# Designing a nanobody against YoeB

The target was the putative mRNA interferase YoeB from Gammaproteobacteria.

Target sequence: MRSISFINDSWHDYVTLEATDKKRHKKLNGIIKEMLRSDEPSQGTGQPEALKHEYSGCYSRHLSKKERLIYRFDDECIYIVSISGHYGDH

Starting nanobody, numbered sequentially along the chain: QVQLQESGGGLVQAGGSLRLSCAASGSTSSIVAMGWYRQAPGKEREFVAGITISGTIGYADSVKGRFTISRDNDTVYLQMNSLKPEDTAVYYCAALALNRGVDPSAYYYWGQGTQVTVSS

A model of the two together, with the target as the first chain:
Amino acid sequence: MRSISFINDSWHDYVTLEATDKKRHKKLNGIIKEMLRSDEPSQGTGQPEALKHEYSGCYSRHLSKKERLIYRFDDECIYIVSISGHYGDH
Amino acid sequence: QVQLQESGGGLVQAGGSLRLSCAASGSTSSIVAMGWYRQAPGKEREFVAGITISGTIGYADSVKGRFTISRDNDTVYLQMNSLKPEDTAVYYCAALALNRGVDPSAYYYWGQGTQVTVSS
């Protein structure tokens, strides 16, 4: 089972979401739990999508119409890159 | 407002252990998370570990499996095991407090920092 790591300002994003939007925070934690139990974090809930350009090598999943989880992974770890904003709509 | 008192830094040989402590005092009701950041000379401050008031824990990749964060009320601890020379830095306790308003955001209170030096 993989571990979770927070990079960039993603810890700040996570804390802010937990404090301000319980529904989205619960959904985010559900997606993280799903990814930790999965052999293929590139697939699953929230319409995972491989990203391009400045986020090449990362994936996004929907938390809401406007909010996305940006992440990447290797065999050992899920890396939380960013939690809020529209990165796939550049 | 919020004061953060750190302790536990020092000099240790590679492979050794240290335990950092940080006690928060003052107007602590707005704190939503506490944690640790570090800064090596010539580098930017980086996230090490954090814990929220609900008990959710996060780590930076570089310390996973070696460091453990825990909390007892308004005091957080960082147990640092299997220390490496690249862990040498000033370690800062941080408290994230929620600024409530139209666009709520978390903002930082910082400790003074405690030096951790890992010799080879």

None of these binders was made or tested, so all structures and binding outcomes are predictions.

## 1. Y to F at position 108

With Y to F installed at position 108 in CDR3, the nanobody was predicted to be an inferior binder. Y108 had rested against target H12, whereas the variant could not be placed with confidence. Only a hydroxyl was removed, suggesting that this site preferred a polar tip. The starting design remained the incumbent, the best so far.

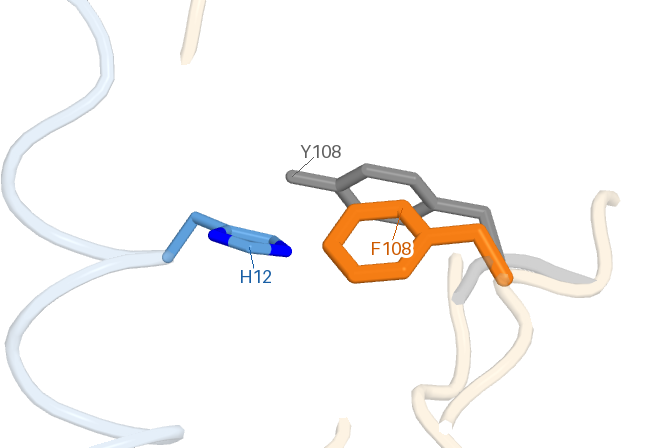
Y to F at position 108, overlaid on the earlier pose, with the old side chain gray, the new one orange and target H12 blue. Dashes in these pictures mark polar contacts in a single prediction; a bond that most other predictions lack is treated as absent in the text.

## 2. G to I at position 50

The mutant carried G to I at position 50 in CDR2; predicted binding was greatly diminished. G50 had only grazed target W11, and no reliable pose emerged with isoleucine. There was probably no room for a branched side chain so near the tryptophan.

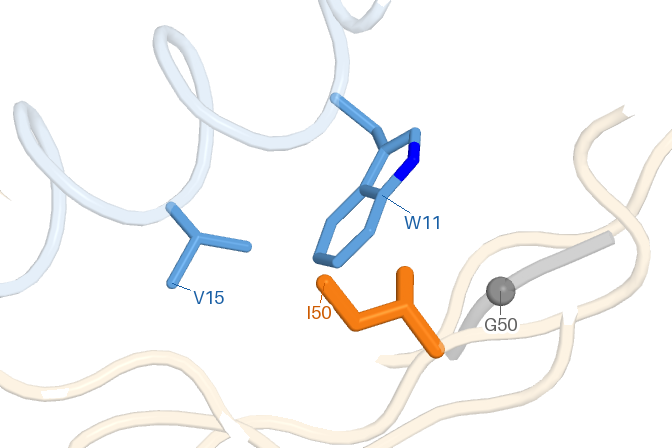
G to I at position 50, with target W11 and V15.

## 3. T to R at position 56

The modelled interaction suffered with T to R at position 56 in CDR2. T56 had lain against target Y14, but the variant's placement was uncertain. A long, charged side chain may have fitted poorly where compact threonine met the ring.

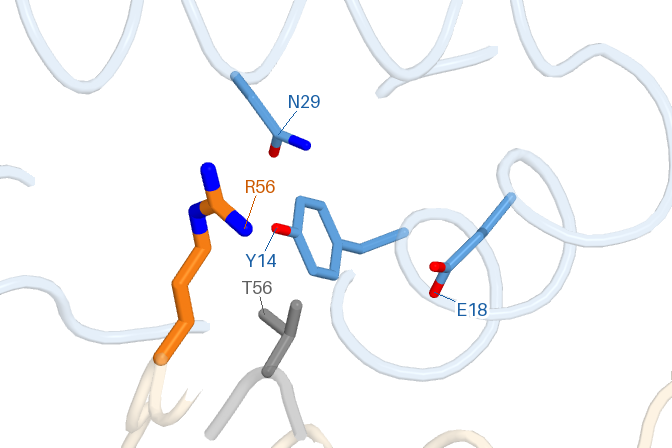
T to R at position 56, with target Y14, E18 and N29.

## 4. I to Y at position 57

Following I to Y at position 57 in CDR2, the nanobody was expected to bind less tightly. I57 had brushed target F6 and W11. The variant had no dependable pose, so nothing indicated that another aromatic ring could exploit those neighbours.

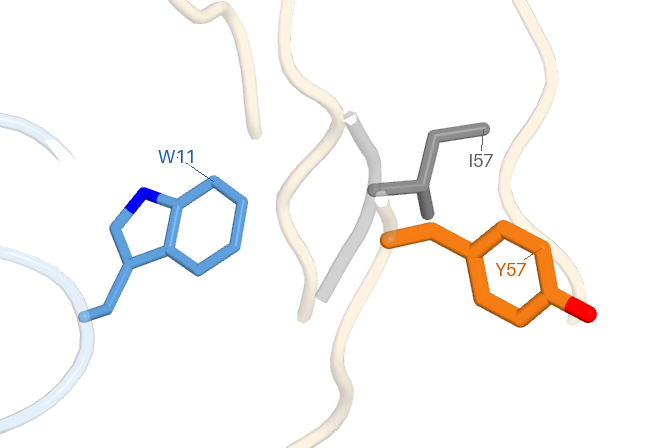
I to Y at position 57, with target W11.

## 5. T to V at position 52

For the variant with T to V at position 52 in CDR2, predicted binding deteriorated. T52 had packed against target W11 and E18 and hydrogen-bonded to E18; the variant could not be reliably positioned. Valine has nearly the same shape, which pointed to the missing hydroxyl as the cause.

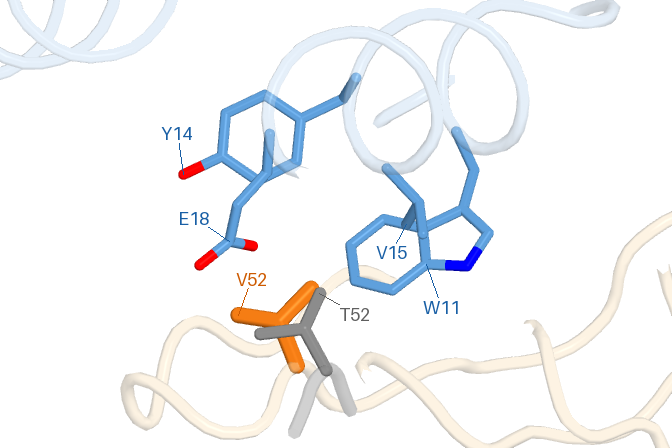
T to V at position 52, with target W11, Y14, V15 and E18.

## 6. S to M at position 54 and S to N at position 105

With S to M at position 54 and S to N at position 105 installed, the binder was predicted to be inferior. S54 in CDR2 had hydrogen-bonded to target E18, while S105 in CDR3 had skimmed target T16. No trustworthy pose resulted. Methionine cannot replace serine's hydrogen bond, but neither substitution was tried alone.

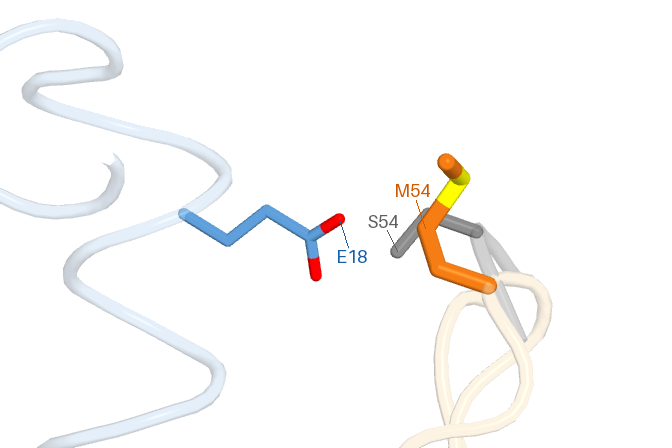
S to M at position 54, with target E18.

## 7. L to A at position 96

The mutant carried L to A at position 96 in CDR3; computed binding was roughly preserved. L96 had packed against target V15, which alanine scarcely reached. That leucine contact apparently contributed little, and the incumbent was retained.

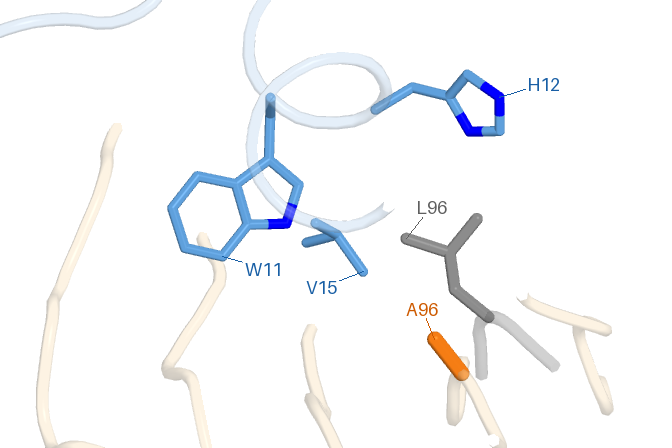
L to A at position 96, with target W11, H12 and V15.

## 8. A to K at position 106

The predicted interaction suffered with A to K at position 106 in CDR3. The backbone of A106 had hydrogen-bonded to target H12, and the variant lacked a convincing pose. Lysine offers the same backbone groups, so its length or charge was the likelier problem.

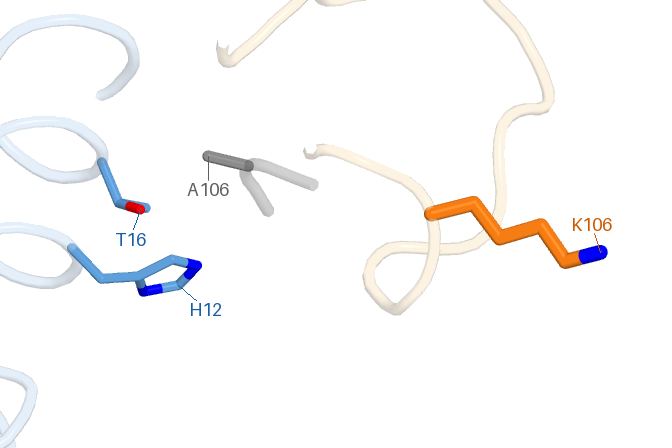
A to K at position 106, overlaid on the earlier pose, with target H12 and T16.

## 9. A to R at position 33 and R to H at position 100

Following A to R at position 33 and R to H at position 100, the nanobody was expected to bind far less tightly. A33 in CDR1 had sat against target V15, while R100 in CDR3 had no consistent partner. The variant's pose was unresolved. Arginine plausibly crowded a small hydrophobic contact, although the two effects could not be separated.

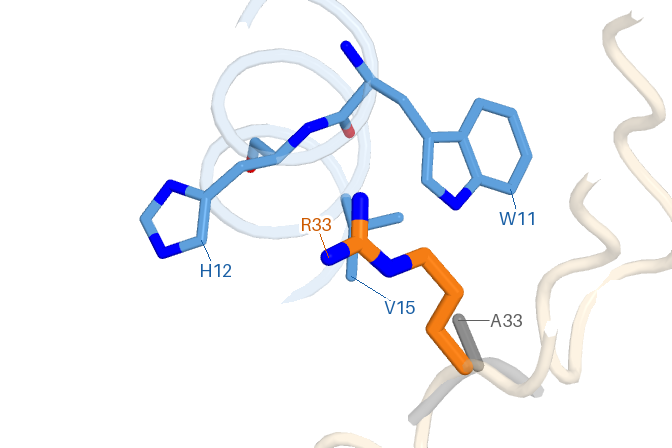
A to R at position 33, overlaid on the earlier pose, with target W11, H12 and V15.

## 10. A to V at position 106

For the variant with A to V at position 106, predicted binding improved greatly. V106 kept the backbone hydrogen bond to target H12 and added packing against H12 and T16, although binder D61 lost its backbone hydrogen bond to target S5. A short, branched, nonpolar side chain seemed to fit these residues, one helical turn apart, as lysine had not. This variant became the incumbent.

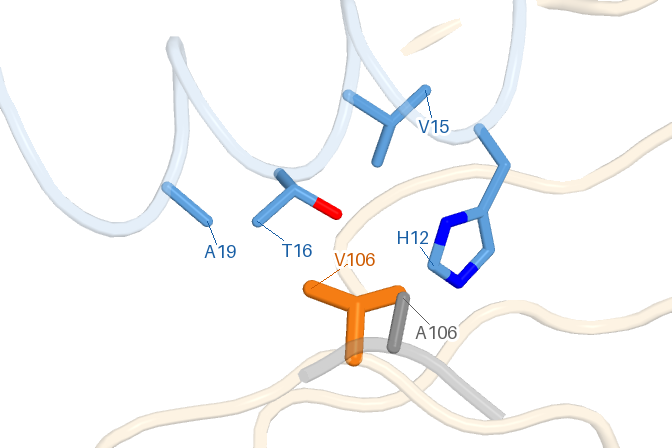
A to V at position 106, with target H12, V15, T16 and A19.

## 11. T to I at position 56

With T to I installed at position 56, the binder was predicted to be far inferior. I56 still met target Y14, but other contacts shifted. Binder Y59 gained a backbone hydrogen bond to target S5, and binder K64 engaged target Y79. Meanwhile binder V32, F47 and T52 lost packing against target A19, F6 and E18, respectively. The larger side chain may have kept its own contact by displacing the rest.

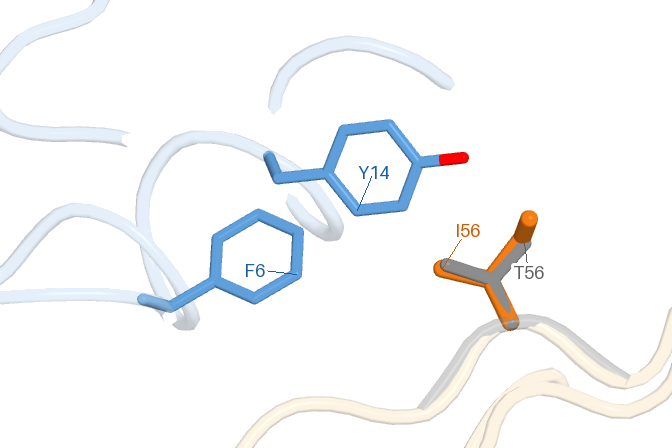
T to I at position 56, with the old binder overlaid on the new pose beside target F6 and Y14.

## 12. L to M at position 96 and Y to R at position 108

The mutant combined L to M at position 96 with Y to R at position 108; predicted binding was enhanced. In the incumbent, L96 had contacted target H12 and V15, and flexible methionine reached W11 as well. R108 retained tyrosine's packing against target H12 and added a salt bridge to target D9, while binder V106 stopped packing against H12. Either substitution could have helped, and both passed into the new incumbent.

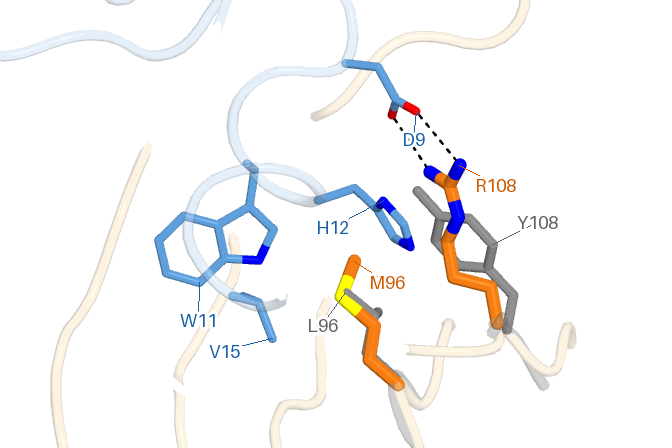
L to M at position 96 and Y to R at position 108, with target D9, W11, H12 and V15.

## 13. G to S at position 58

The modelled interaction suffered with G to S at position 58 in CDR2. Serine pressed against target F6 and W11, which glycine had hardly touched. However, F6 lost its packing with binder F47 and its backbone hydrogen bond with binder Y59, and binder D61 lost a hydrogen bond to target S5. Even a small side chain appeared to wedge the backbones apart.

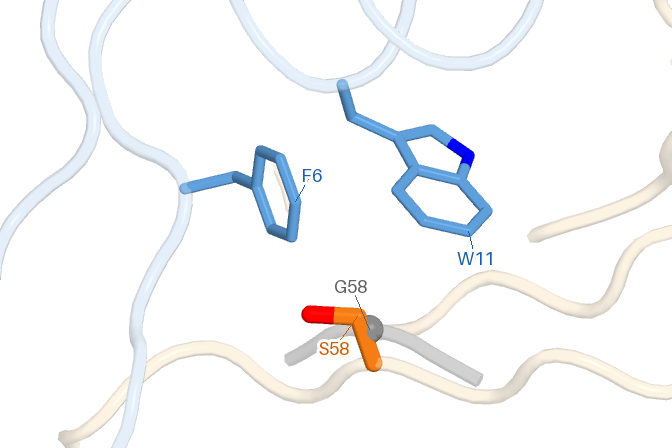
G to S at position 58, with target F6 and W11.

## 14. Y to D at position 59

Following Y to D at position 59 in CDR2, the nanobody was expected to bind more tightly. D59 kept the backbone-to-backbone hydrogen bond with target F6, which needs no aromatic ring. Binder D61 and K64 lost hydrogen bonds to target S5 and S3, respectively, so the contacts did not explain the gain. The variant became the incumbent.

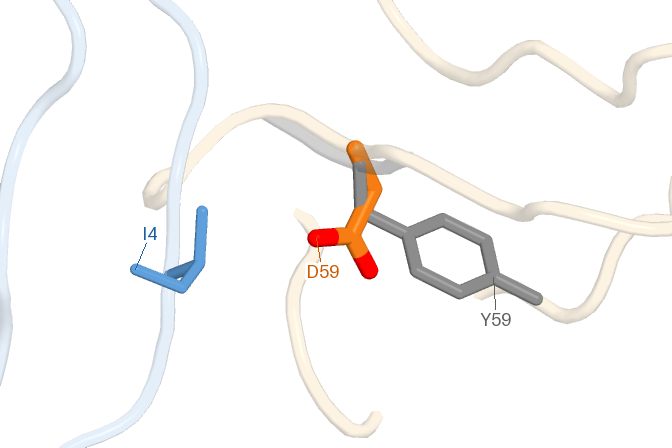
Y to D at position 59, with target I4.

## 15. S to D at position 54 and P to I at position 104

For the variant with S to D at position 54 and P to I at position 104, predicted binding deteriorated sharply. Serine's hydrogen bond to target E18 gave way to two negative charges close together. In CDR3, I104 contacted target T20 as proline had, while elsewhere binder K64 lost a hydrogen bond to target S5. Repulsion was the likeliest cause, though removing proline could also have altered the loop.

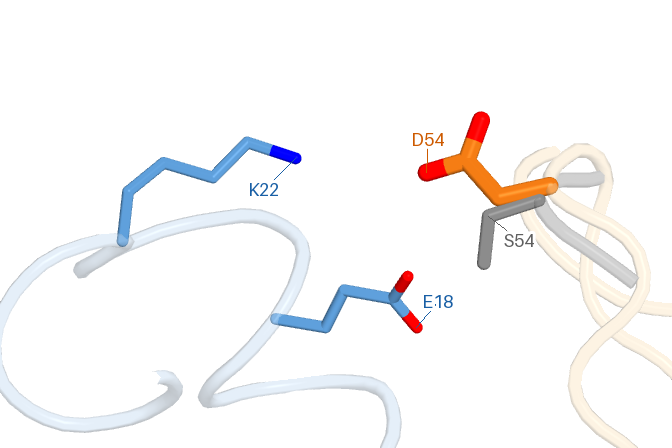
S to D at position 54, with target E18 and K22.

## 16. G to N at position 58

With G to N installed at position 58, the binder was predicted to be much inferior. Unlike glycine, asparagine packed against target F6 and W11 and hydrogen-bonded to the F6 backbone. In exchange, binder D59 lost its backbone bond to F6, and binder F47 and V32 lost packing against target F6 and A19, respectively. As with serine, new local contacts seemed to displace more valuable ones.

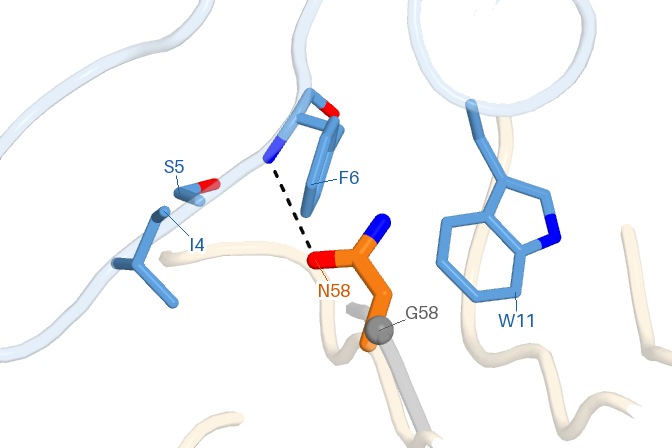
G to N at position 58, with target I4, S5, F6 and W11.

## 17. R to Y at position 108

The mutant reverted R to Y at position 108; computed binding was diminished. Tyrosine packed against and hydrogen-bonded to target H12, and binder T52 gained a hydrogen bond to target E18, but the salt bridge to target D9 disappeared. Binder M96 also lost its packing against target W11, and binder V106 its backbone bond to H12. Because M96 was retained, this trial isolated a benefit from arginine, probably through charge pairing.

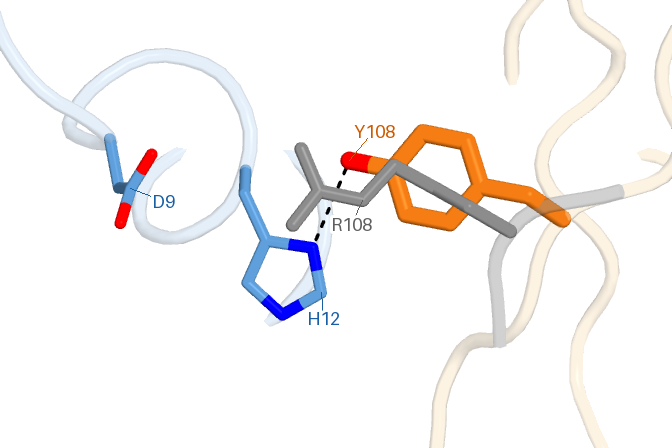
R to Y at position 108, with target D9 and H12.

## 18. V to A at position 106

The predicted interaction suffered with V to A at position 106. Alanine kept the backbone hydrogen bond to target H12 but gave up the packing against T16, and binder M96 no longer packed against target W11. Valine's extra bulk apparently still mattered, and the incumbent stood.

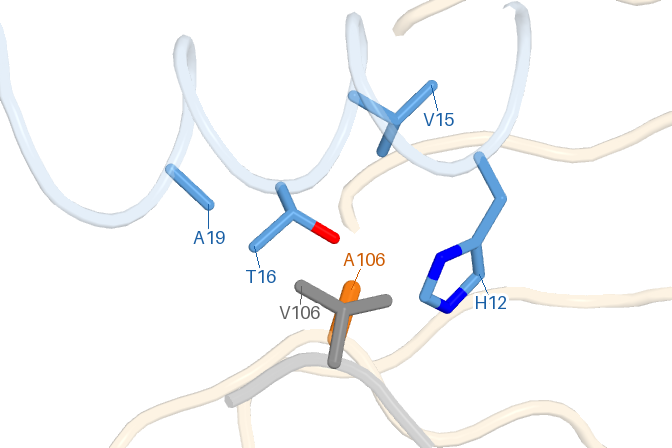
V to A at position 106, with target H12, V15, T16 and A19.

## The best design and what the target favored

The best design came from trial 14 and was predicted to bind far better than the start, with a confidently modelled interface. It carried Y to D at position 59, L to M at position 96, A to V at position 106 and Y to R at position 108.

Final sequence: QVQLQESGGGLVQAGGSLRLSCAASGSTSSIVAMGWYRQAPGKEREFVAGITISGTIGDADSVKGRFTISRDNDTVYLQMNSLKPEDTAVYYCAAMALNRGVDPSVYRYWGQGTQVTVSS

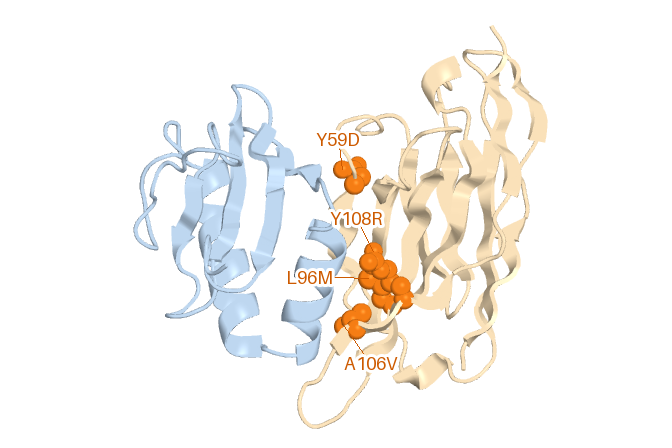
The whole final complex, with the target pale blue, the binder pale orange and side chains that differ from the start as orange spheres.

Along the target helix, the predictions favored compact, nonpolar valine at binder position 106 against T16, and positively charged arginine at 108, spanning H12 and the loop residue D9. Binder M96 covered target W11, H12 and V15, although its own benefit was never isolated. Binder V32, A33 and P104 supplied further nonpolar packing. Near target Y14 and E18, the predictions favored keeping the binder's small hydroxyl-bearing residues T52, S54 and T56.

At the target strand, they favored preserving the contacts of F6 with binder F47 and with the backbone at position 59, where aspartate surpassed tyrosine for unclear reasons. Framework residues D61 and K64 extended the interface to target Y79 and S3 to S5, respectively.

The predictions disfavored replacing the binder's glycines at 50 and 58, enlarging 56 or 57, and placing lysine at 106 or phenylalanine at 108. Paired substitutions also suggested avoiding a negative charge at 54 and a bulky, charged residue at 33. Added contacts tended to help only when the existing pairing with target F6 survived.